Q: The target is a bacterial antitoxin of the YwqK family. Its sequence is: MSDSKSKFIHINNTDIKQLDDDGKPLNGIRIYADDFDNGMKTILRFRNGFLDGDLFNNSGELVLQKPAVESEGHQEYWRKNKLHRDNGEPAVYSEGFKEKEWWENGVRIIK
The starting binder is a nanobody, numbered sequentially along its chain: QVKLEESGGGLVQAGRSLRLSCAASEHLSRLKTMGWFRQAPGKERESVAVITSVRSRTSYADSVKGRFTISRDNAKKTLYLQMNSLKPEDTAVYYCAARDYSNPDELSWGQGTQVTVSS

Predicted starting complex, target first:
């Protein structure tokens, strides 16, 4: 393995942090093109090394939950490497947004 | 992390048909793309057929176009490969593979199922 740049290893439901090229916890958006899927892009959002779509203000208060994973017709909400959405809202929209799943702290809620 | 398990392989006469199945541990809508690959003895693993979750777009290797059909059944969490007009050249271990949306760097692979086509 010789990629000296970022190699993103997402580990679902773990406390393992992704690191940037400087060895620090990864923050911000990363975009993946997928040759297998005809180059269609997937956007990942990281906060403090975790797959996490939460946005905080300068006072440390949560102001918005954004999808941490986005692709054509697909969105996933994650908090600290776990599927999650507040207030009973769906954490996964799939199949062109026709299908929905509910998740809390990495546990699927059957509705 | 998605677990994939192939079945339906076996010995079949040339010109006959066979249907492979791939059971997934996750709902297929959680997977961005799924596909079938094969590896014959002494050869590299090659793509056979691919299907996307969104819009169910398909693509096929030139060597199987018109003979093989990929499909999926979301309710059964199962991907299929219908193989018609089999040739001895189709003899290989067939693998199911998938890529989820949250881990785009890695494919998940099944264990493989042997297909042997006799003349």
């Amino acid at each position: 393995m010789s990629d000296s740049k970022s190699k993103f290893i997402h580990i679902n439901n773990t406390d393992i942090k992704q690191l940037d090229d400087d060895g620090k916890p990864l923050n911000g958006i990363r975009i993946y093109a997928d040759d297998f899927d005809n180059g269609m892009k997937t956007i990942l959002r990281f906060r403090n090394g975790f797959l996490d779509g939460d946005l905080f203000n300068n006072s440390g208060e949560l102001v918005l939950q954004k999808p941490a994973v986005e692709s054509e017709g697909h969105q996933e909400y994650w908090r600290k490497n776990k599927l999650h959405r507040d207030n009973g809202e769906p954490a996964v929209y799939s199949e062109g947004f026709k299908e929905k799943e509910w998740w809390e702290n990495g546990v699927r809620i059957i509705k | 992390q998605v677990k994939l398990e192939e079945s339906g392989g076996g010995l079949v006469q040339a010109g006959r048909s066979l249907r492979l199945s791939c059971a997934a541990s996750e709902h297929l809508s959680r997977l961005k793309t799924m596909g079938w690959f094969r590896q014959a003895p002494g050869k590299e693993r090659e793509s056979v057929a691919v299907i996307t979750s969104v819009r169910s777009r398909t693509s096929y290797a030139d060597s199987v176009k018109g003979r093989f059909t990929i499909s999926r059944d979301n309710a059964k969490k199962t991907l299929y490969l219908q193989m018609n007009s089999l040739k001895p050249e189709d003899t290989a271990v067939y693998y199911c593979a998938a890529r989820d949306y949250s881990n785009p760097d890695e494919l998940s692979w099944g264990q493989g199922t042997q297909v042997t086509v006799s003349s």
What is the site like?

A: It is a face of strands and loops, mixing acidic side chains such as D34, D37, E72 and E95 with the aromatic Y32, F36 and W78. All structures and outcomes here are computed predictions, with no experimental test behind them.

Q: Call the best design so far the template. What does R99Y+S102E do in its CDR3?

A: This variant is expected to be a much weaker binder, with no reliable pose. The template's R99 forms a salt bridge with target D34, and its S102 rests against target W78. Removing a positive charge and adding a negative one probably suits this acidic face poorly.

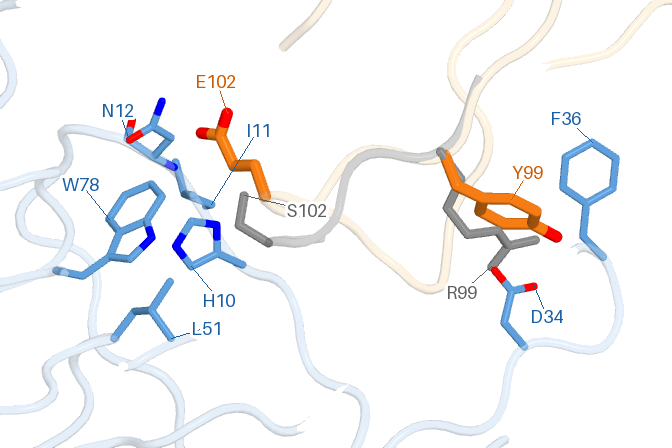
R99Y+S102E overlaid on the template's pose near target D34, F36 and W78, with old side chains gray, new ones orange and target residues blue. Only one of the repeated predictions is pictured each time, with dashes for its possible hydrogen bonds; the text counts only contacts that most of the models share.

Q: What about K32W+Y101K?

A: A much weaker binder is expected, and its placement is uncertain. In CDR1, K32 pairs with target D34 and D37 and hydrogen-bonds to T42 and the M40 backbone, a network tryptophan is unlikely to reproduce. The binder also gives up Y101's ring against target S71 and H74.

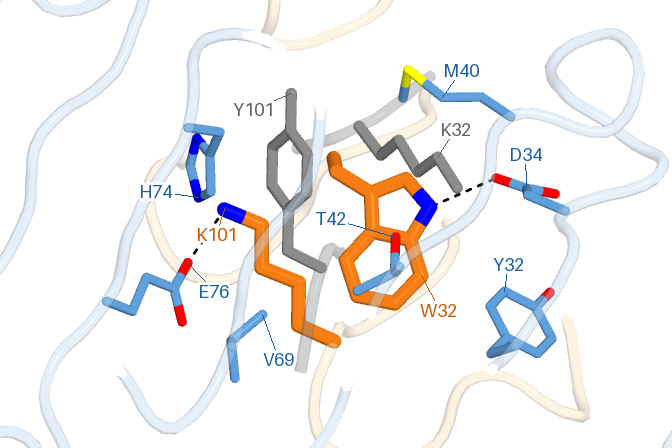
K32W+Y101K among target D34, M40, T42 and H74.

Q: And S29Y+Y101A?

A: It is expected to be a weaker binder. Binder position 29 trades hydrogen bonds to target S94 and E99 for packing against E95 and E99, while the small A101 only grazes the patch around target H74.

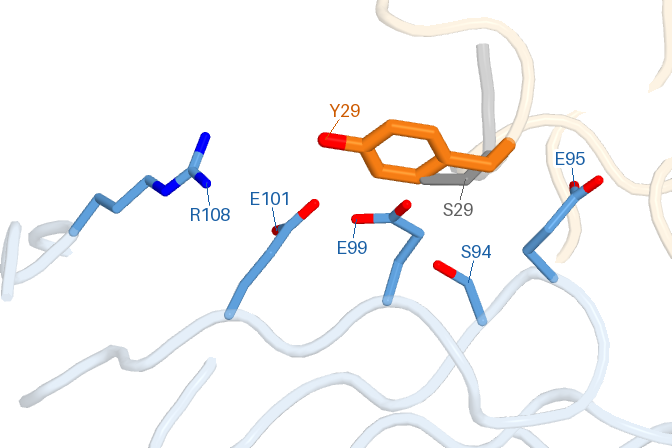
S29Y beside target S94, E95 and E99.

Q: How does S29T+D105N fare?

A: Predicted binding is about unchanged. Binder T29 still touches target E95, and N105 still touches target Y32. The hydrogen bonds from binder S29 disappear, which suggests they are dispensable. The template stays.

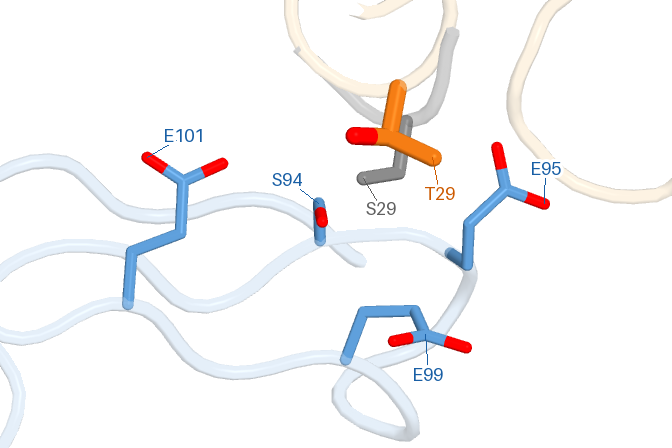
S29T near target S94, E95 and E99.

Q: What happens with R57L+Y101R?

A: Expect a much weaker binder, without a dependable pose. In CDR2, R57 only brushes target M40 and E72, so replacing the binder's ring at 101 seems the likelier cause. Nearby acids apparently do not guarantee a home for arginine.

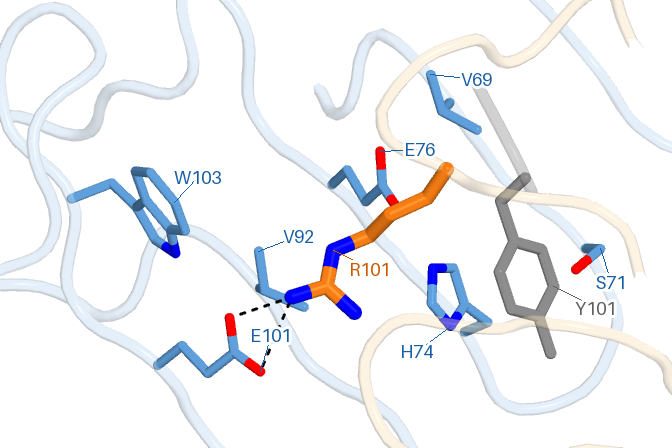
Y101R with target S71, H74 and E76.

Q: And Y101G+P104D?

A: This is also expected to be a far weaker binder, and it cannot be placed reliably. The template's P104 lies against target Y32 and L44. Removing both rings sacrifices packing surface and may loosen CDR3.

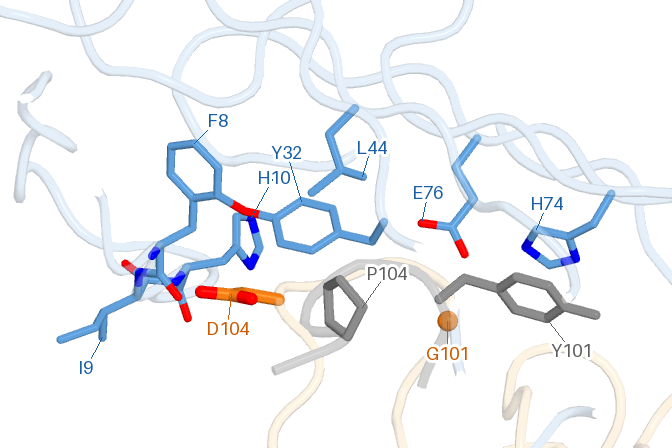
Y101G+P104D overlaid on the template's pose near target Y32, L44 and H74.

Q: What of G35P+R99F?

A: The prediction is a much weaker binder with no clear pose. Phenylalanine cannot replace the salt bridge to target D34. Binder G35 makes no lasting target contact, but proline there could strain the nanobody's fold.

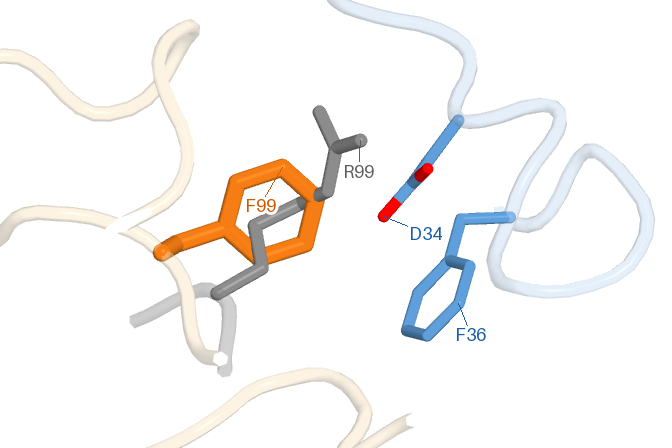
R99F overlaid on the template's pose beside target D34 and F36.

Q: What does Y101F+L107F do?

A: It is expected to be a stronger binder and becomes the template. Binder F101 keeps the packing on target S71 and H74 without a hydroxyl, and F107 reaches target F36, where leucine had no consistent contact. Added nonpolar packing may outweigh the loss of some polar links, including binder K32's bridge to target D37, but neither edit is isolated.

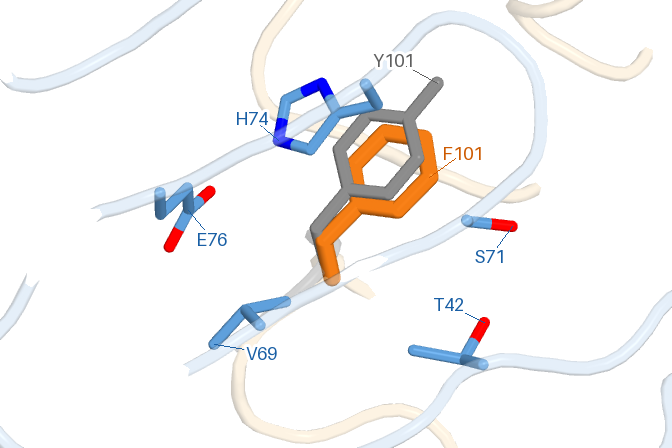
Y101F among target V69, S71 and H74.

Q: From there, what about R99F+F101L?

A: A far weaker binder is expected, with no trustworthy pose. The charge pairing with target D34 is removed along with the flat ring against target S71 and H74, and either loss could matter.

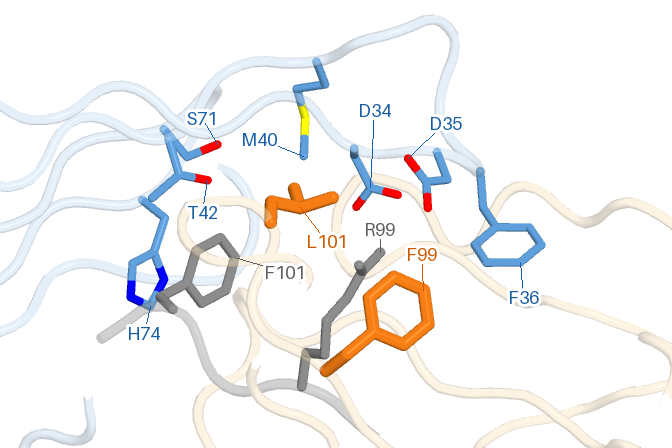
R99F+F101L overlaid on the template's pose near target D34, S71 and H74.

Q: And V50I+F107Y?

A: This variant is expected to be a weaker binder. In CDR2, I50 touches target F36 as valine did, but binder Y107 no longer holds that contact. The extra bulk or the hydroxyl may fit poorly around that ring.

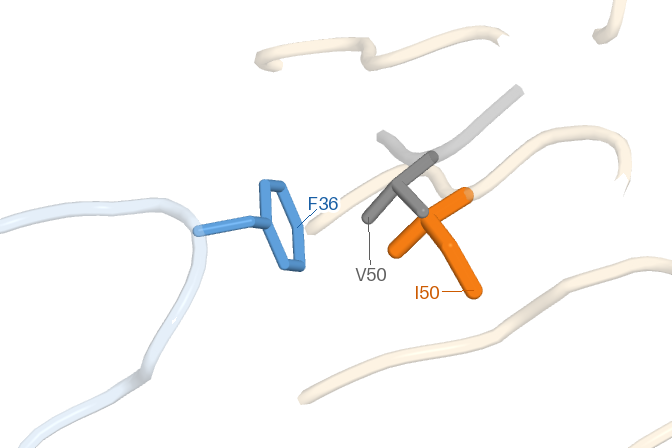
V50I beside target F36.

Q: How about E106Q+F107Q?

A: It is expected to bind about as well, so the template stays. Binder position 106 skims the target before and after, and Q107 loses target F36. A new salt bridge from binder R57 to target E72 may compensate, so the ring at 107 looks optional.

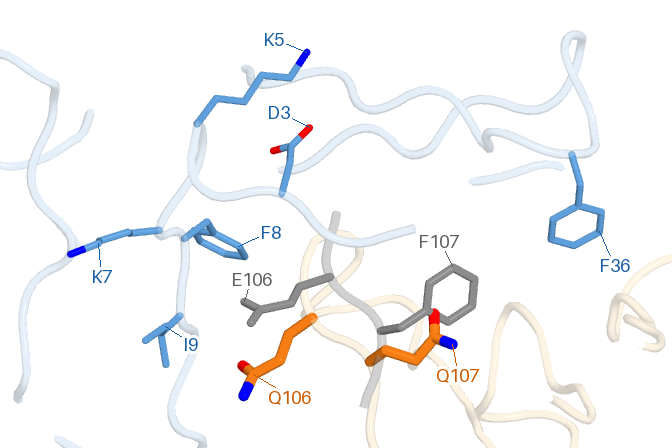
E106Q+F107Q near target K7, F8 and F36.

Q: What comes of S29T+F101V?

A: A much weaker binder is predicted, with its pose unresolved. Since S29T was tolerated in an earlier pair, suspicion falls on valine, which is probably too short to replace the ring against target S71 and H74.

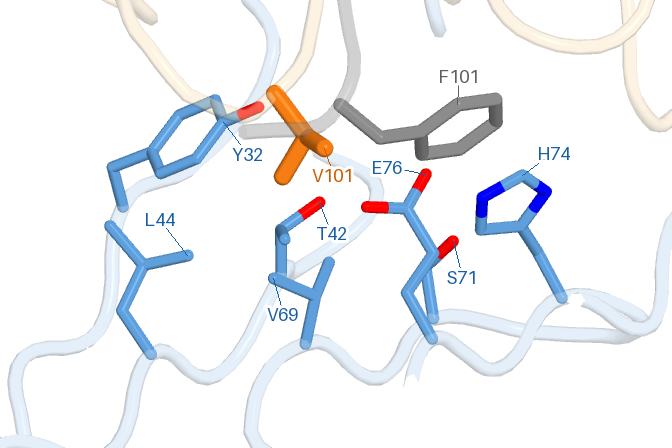
F101V among target V69, S71 and H74.

Q: And S53R+N103D?

A: It is expected to be a weaker binder. Binder R53 gains a salt bridge to target E95, which serine hardly reached, while position 103 moves from target H10 to F8. The new acid may cost more than the bridge returns, though the contacts do not settle this.

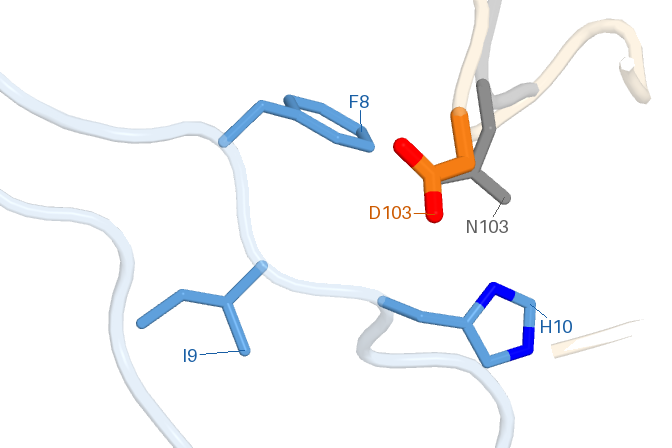
N103D beside target F8, I9 and H10.

Q: What about R30K+N103Y?

A: Expect a far weaker binder, with no convincing placement. The template's R30 pairs with target E76, and its N103 touches target H10. Lysine keeps the charge but may lack arginine's reach, while tyrosine may crowd its surroundings.

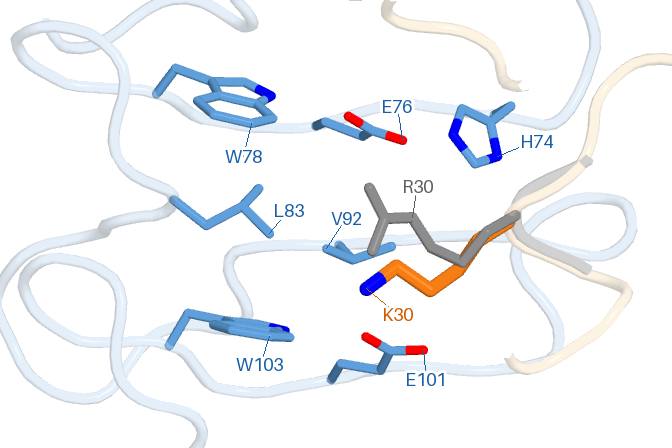
R30K near target H74, E76 and E101.

Q: How does T33S+D105G fare?

A: A stronger binder is expected, and both edits enter the template. Binder S33 shifts a hydrogen bond from target D34 to D37 and nestles against F36 and D37, while the neighboring K32 moves its salt bridge the same way. Binder G105 gives up target Y32. A better seated CDR1 or less negative charge could explain the gain.

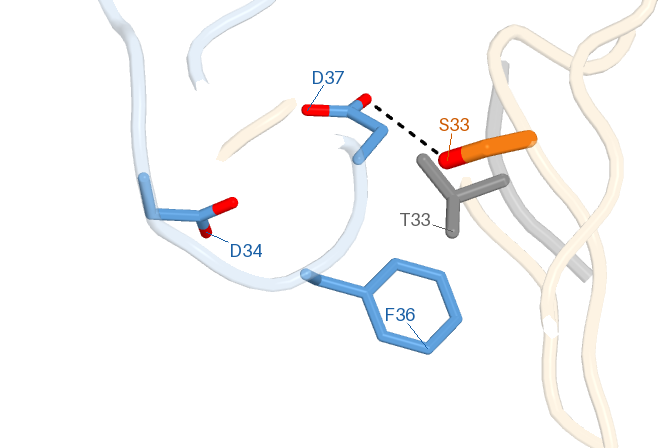
T33S with target D34, F36 and D37.

Q: What does F101H+P104S do?

A: It is expected to be a much weaker binder, and the pose moves. Binder H101 hydrogen-bonds to target S71 and H74 but loses M40. Binder S104 keeps target Y32 but loses T42 and L44. Polar contacts seem a poor substitute for this packing.

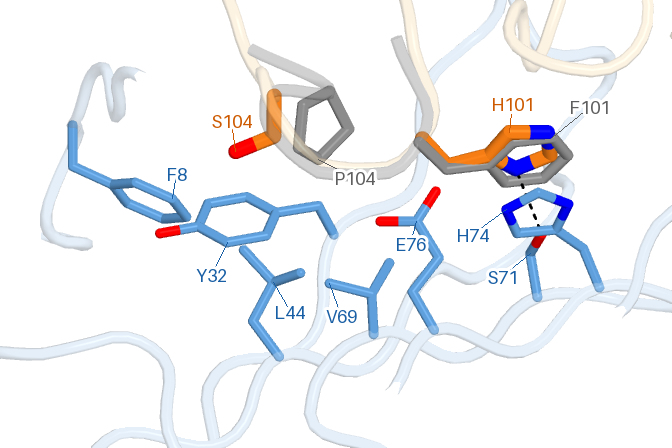
F101H+P104S among target Y32, L44, S71 and H74.

Q: And R99H+F101Y?

A: The expectation is a much weaker binder with no settled pose. Tyrosine at 101 was accommodated in the starting design, which points toward R99H. Short and mostly neutral, histidine is unlikely to sustain the template's bridges to target D34 and D37.

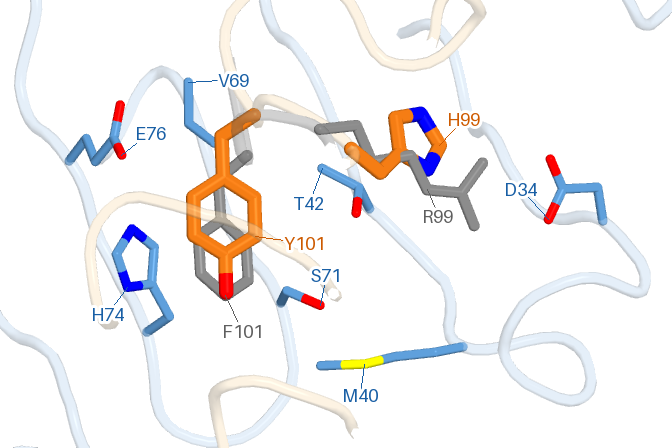
R99H+F101Y overlaid on the template's pose near target D34, M40 and H74.

Q: What of R99W+N103M?

A: This variant is expected to be a far weaker binder. Binder W99 lies against target D34 and F36 but forms no salt bridges, and binder S33 loses its hold on target D37. Fresh packing of M103 on target I9 and H10 apparently cannot make up the difference.

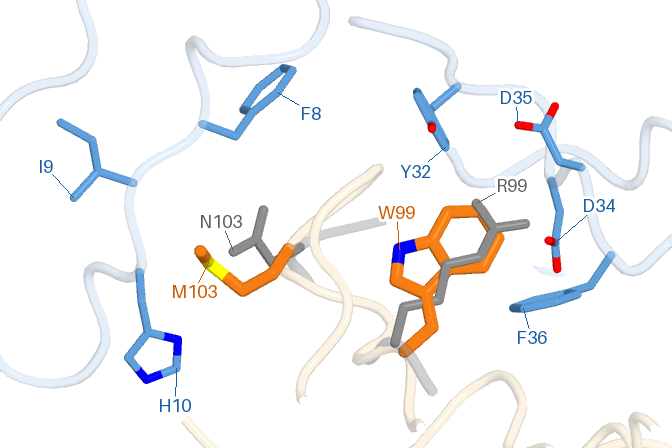
R99W+N103M near target I9, H10, D34 and F36.

Q: How about R30T+R57L?

A: A much weaker binder is expected. Binder T30 scarcely reaches target E76 and E101, both of which arginine bridged, and binder L57 loses the bridge to target E72. Lost charge pairing is the likely cause, though each edit's share is unknown.

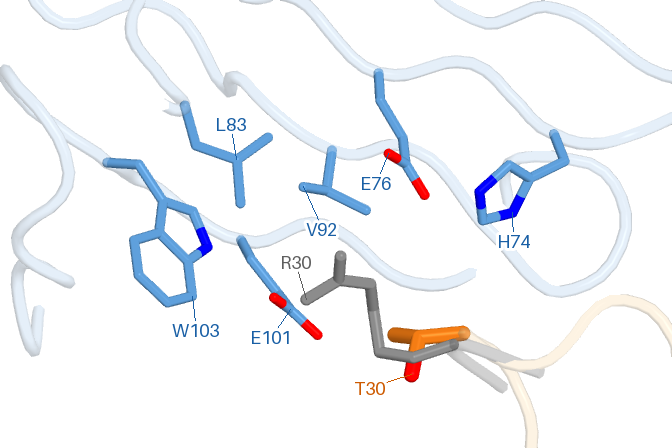
R30T beside target H74, E76 and E101.

Q: Which design comes out best?

A: The one carrying T33S+Y101F+D105G+L107F. It is expected to be a much stronger binder than the start, with moderate confidence in its modelled interface. Its sequence is: QVKLEESGGGLVQAGRSLRLSCAASEHLSRLKSMGWFRQAPGKERESVAVITSVRSRTSYADSVKGRFTISRDNAKKTLYLQMNSLKPEDTAVYYCAARDFSNPGEFSWGQGTQVTVSS

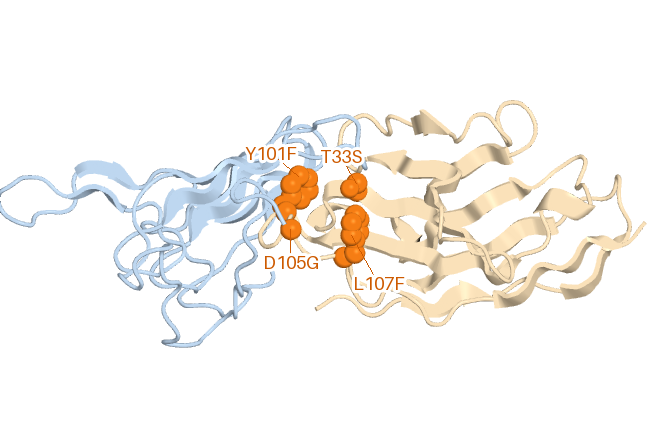
The final complex, with the target pale blue, the binder pale orange and side chains that differ from the start as orange spheres.

Q: So what does this target want from a binder?

A: The predictions favor long, positive side chains placed against its acids: binder R99 at target D34 and D37, R30 at target E76 and E101, and K32 at target D37. Binder R55 and R57 add bridges to target E72, and framework R72 pairs with target E95.

They also favor nonpolar packing, with phenylalanine at binder 101 against target M40, S71 and H74, and proline at 104 against target Y32, T42 and L44. Binder F37, V50 and F107 surround target F36, although 107 seems less demanding. Small residues at binder 33 and 105 are favored as a pair.

Because the edits came in pairs, these preferences are inferences. They argue against putting an aromatic ring in place of binder R99, shortening R30, putting a small, aliphatic or charged residue or histidine at 101, making 104 polar, or adding acids to CDR3.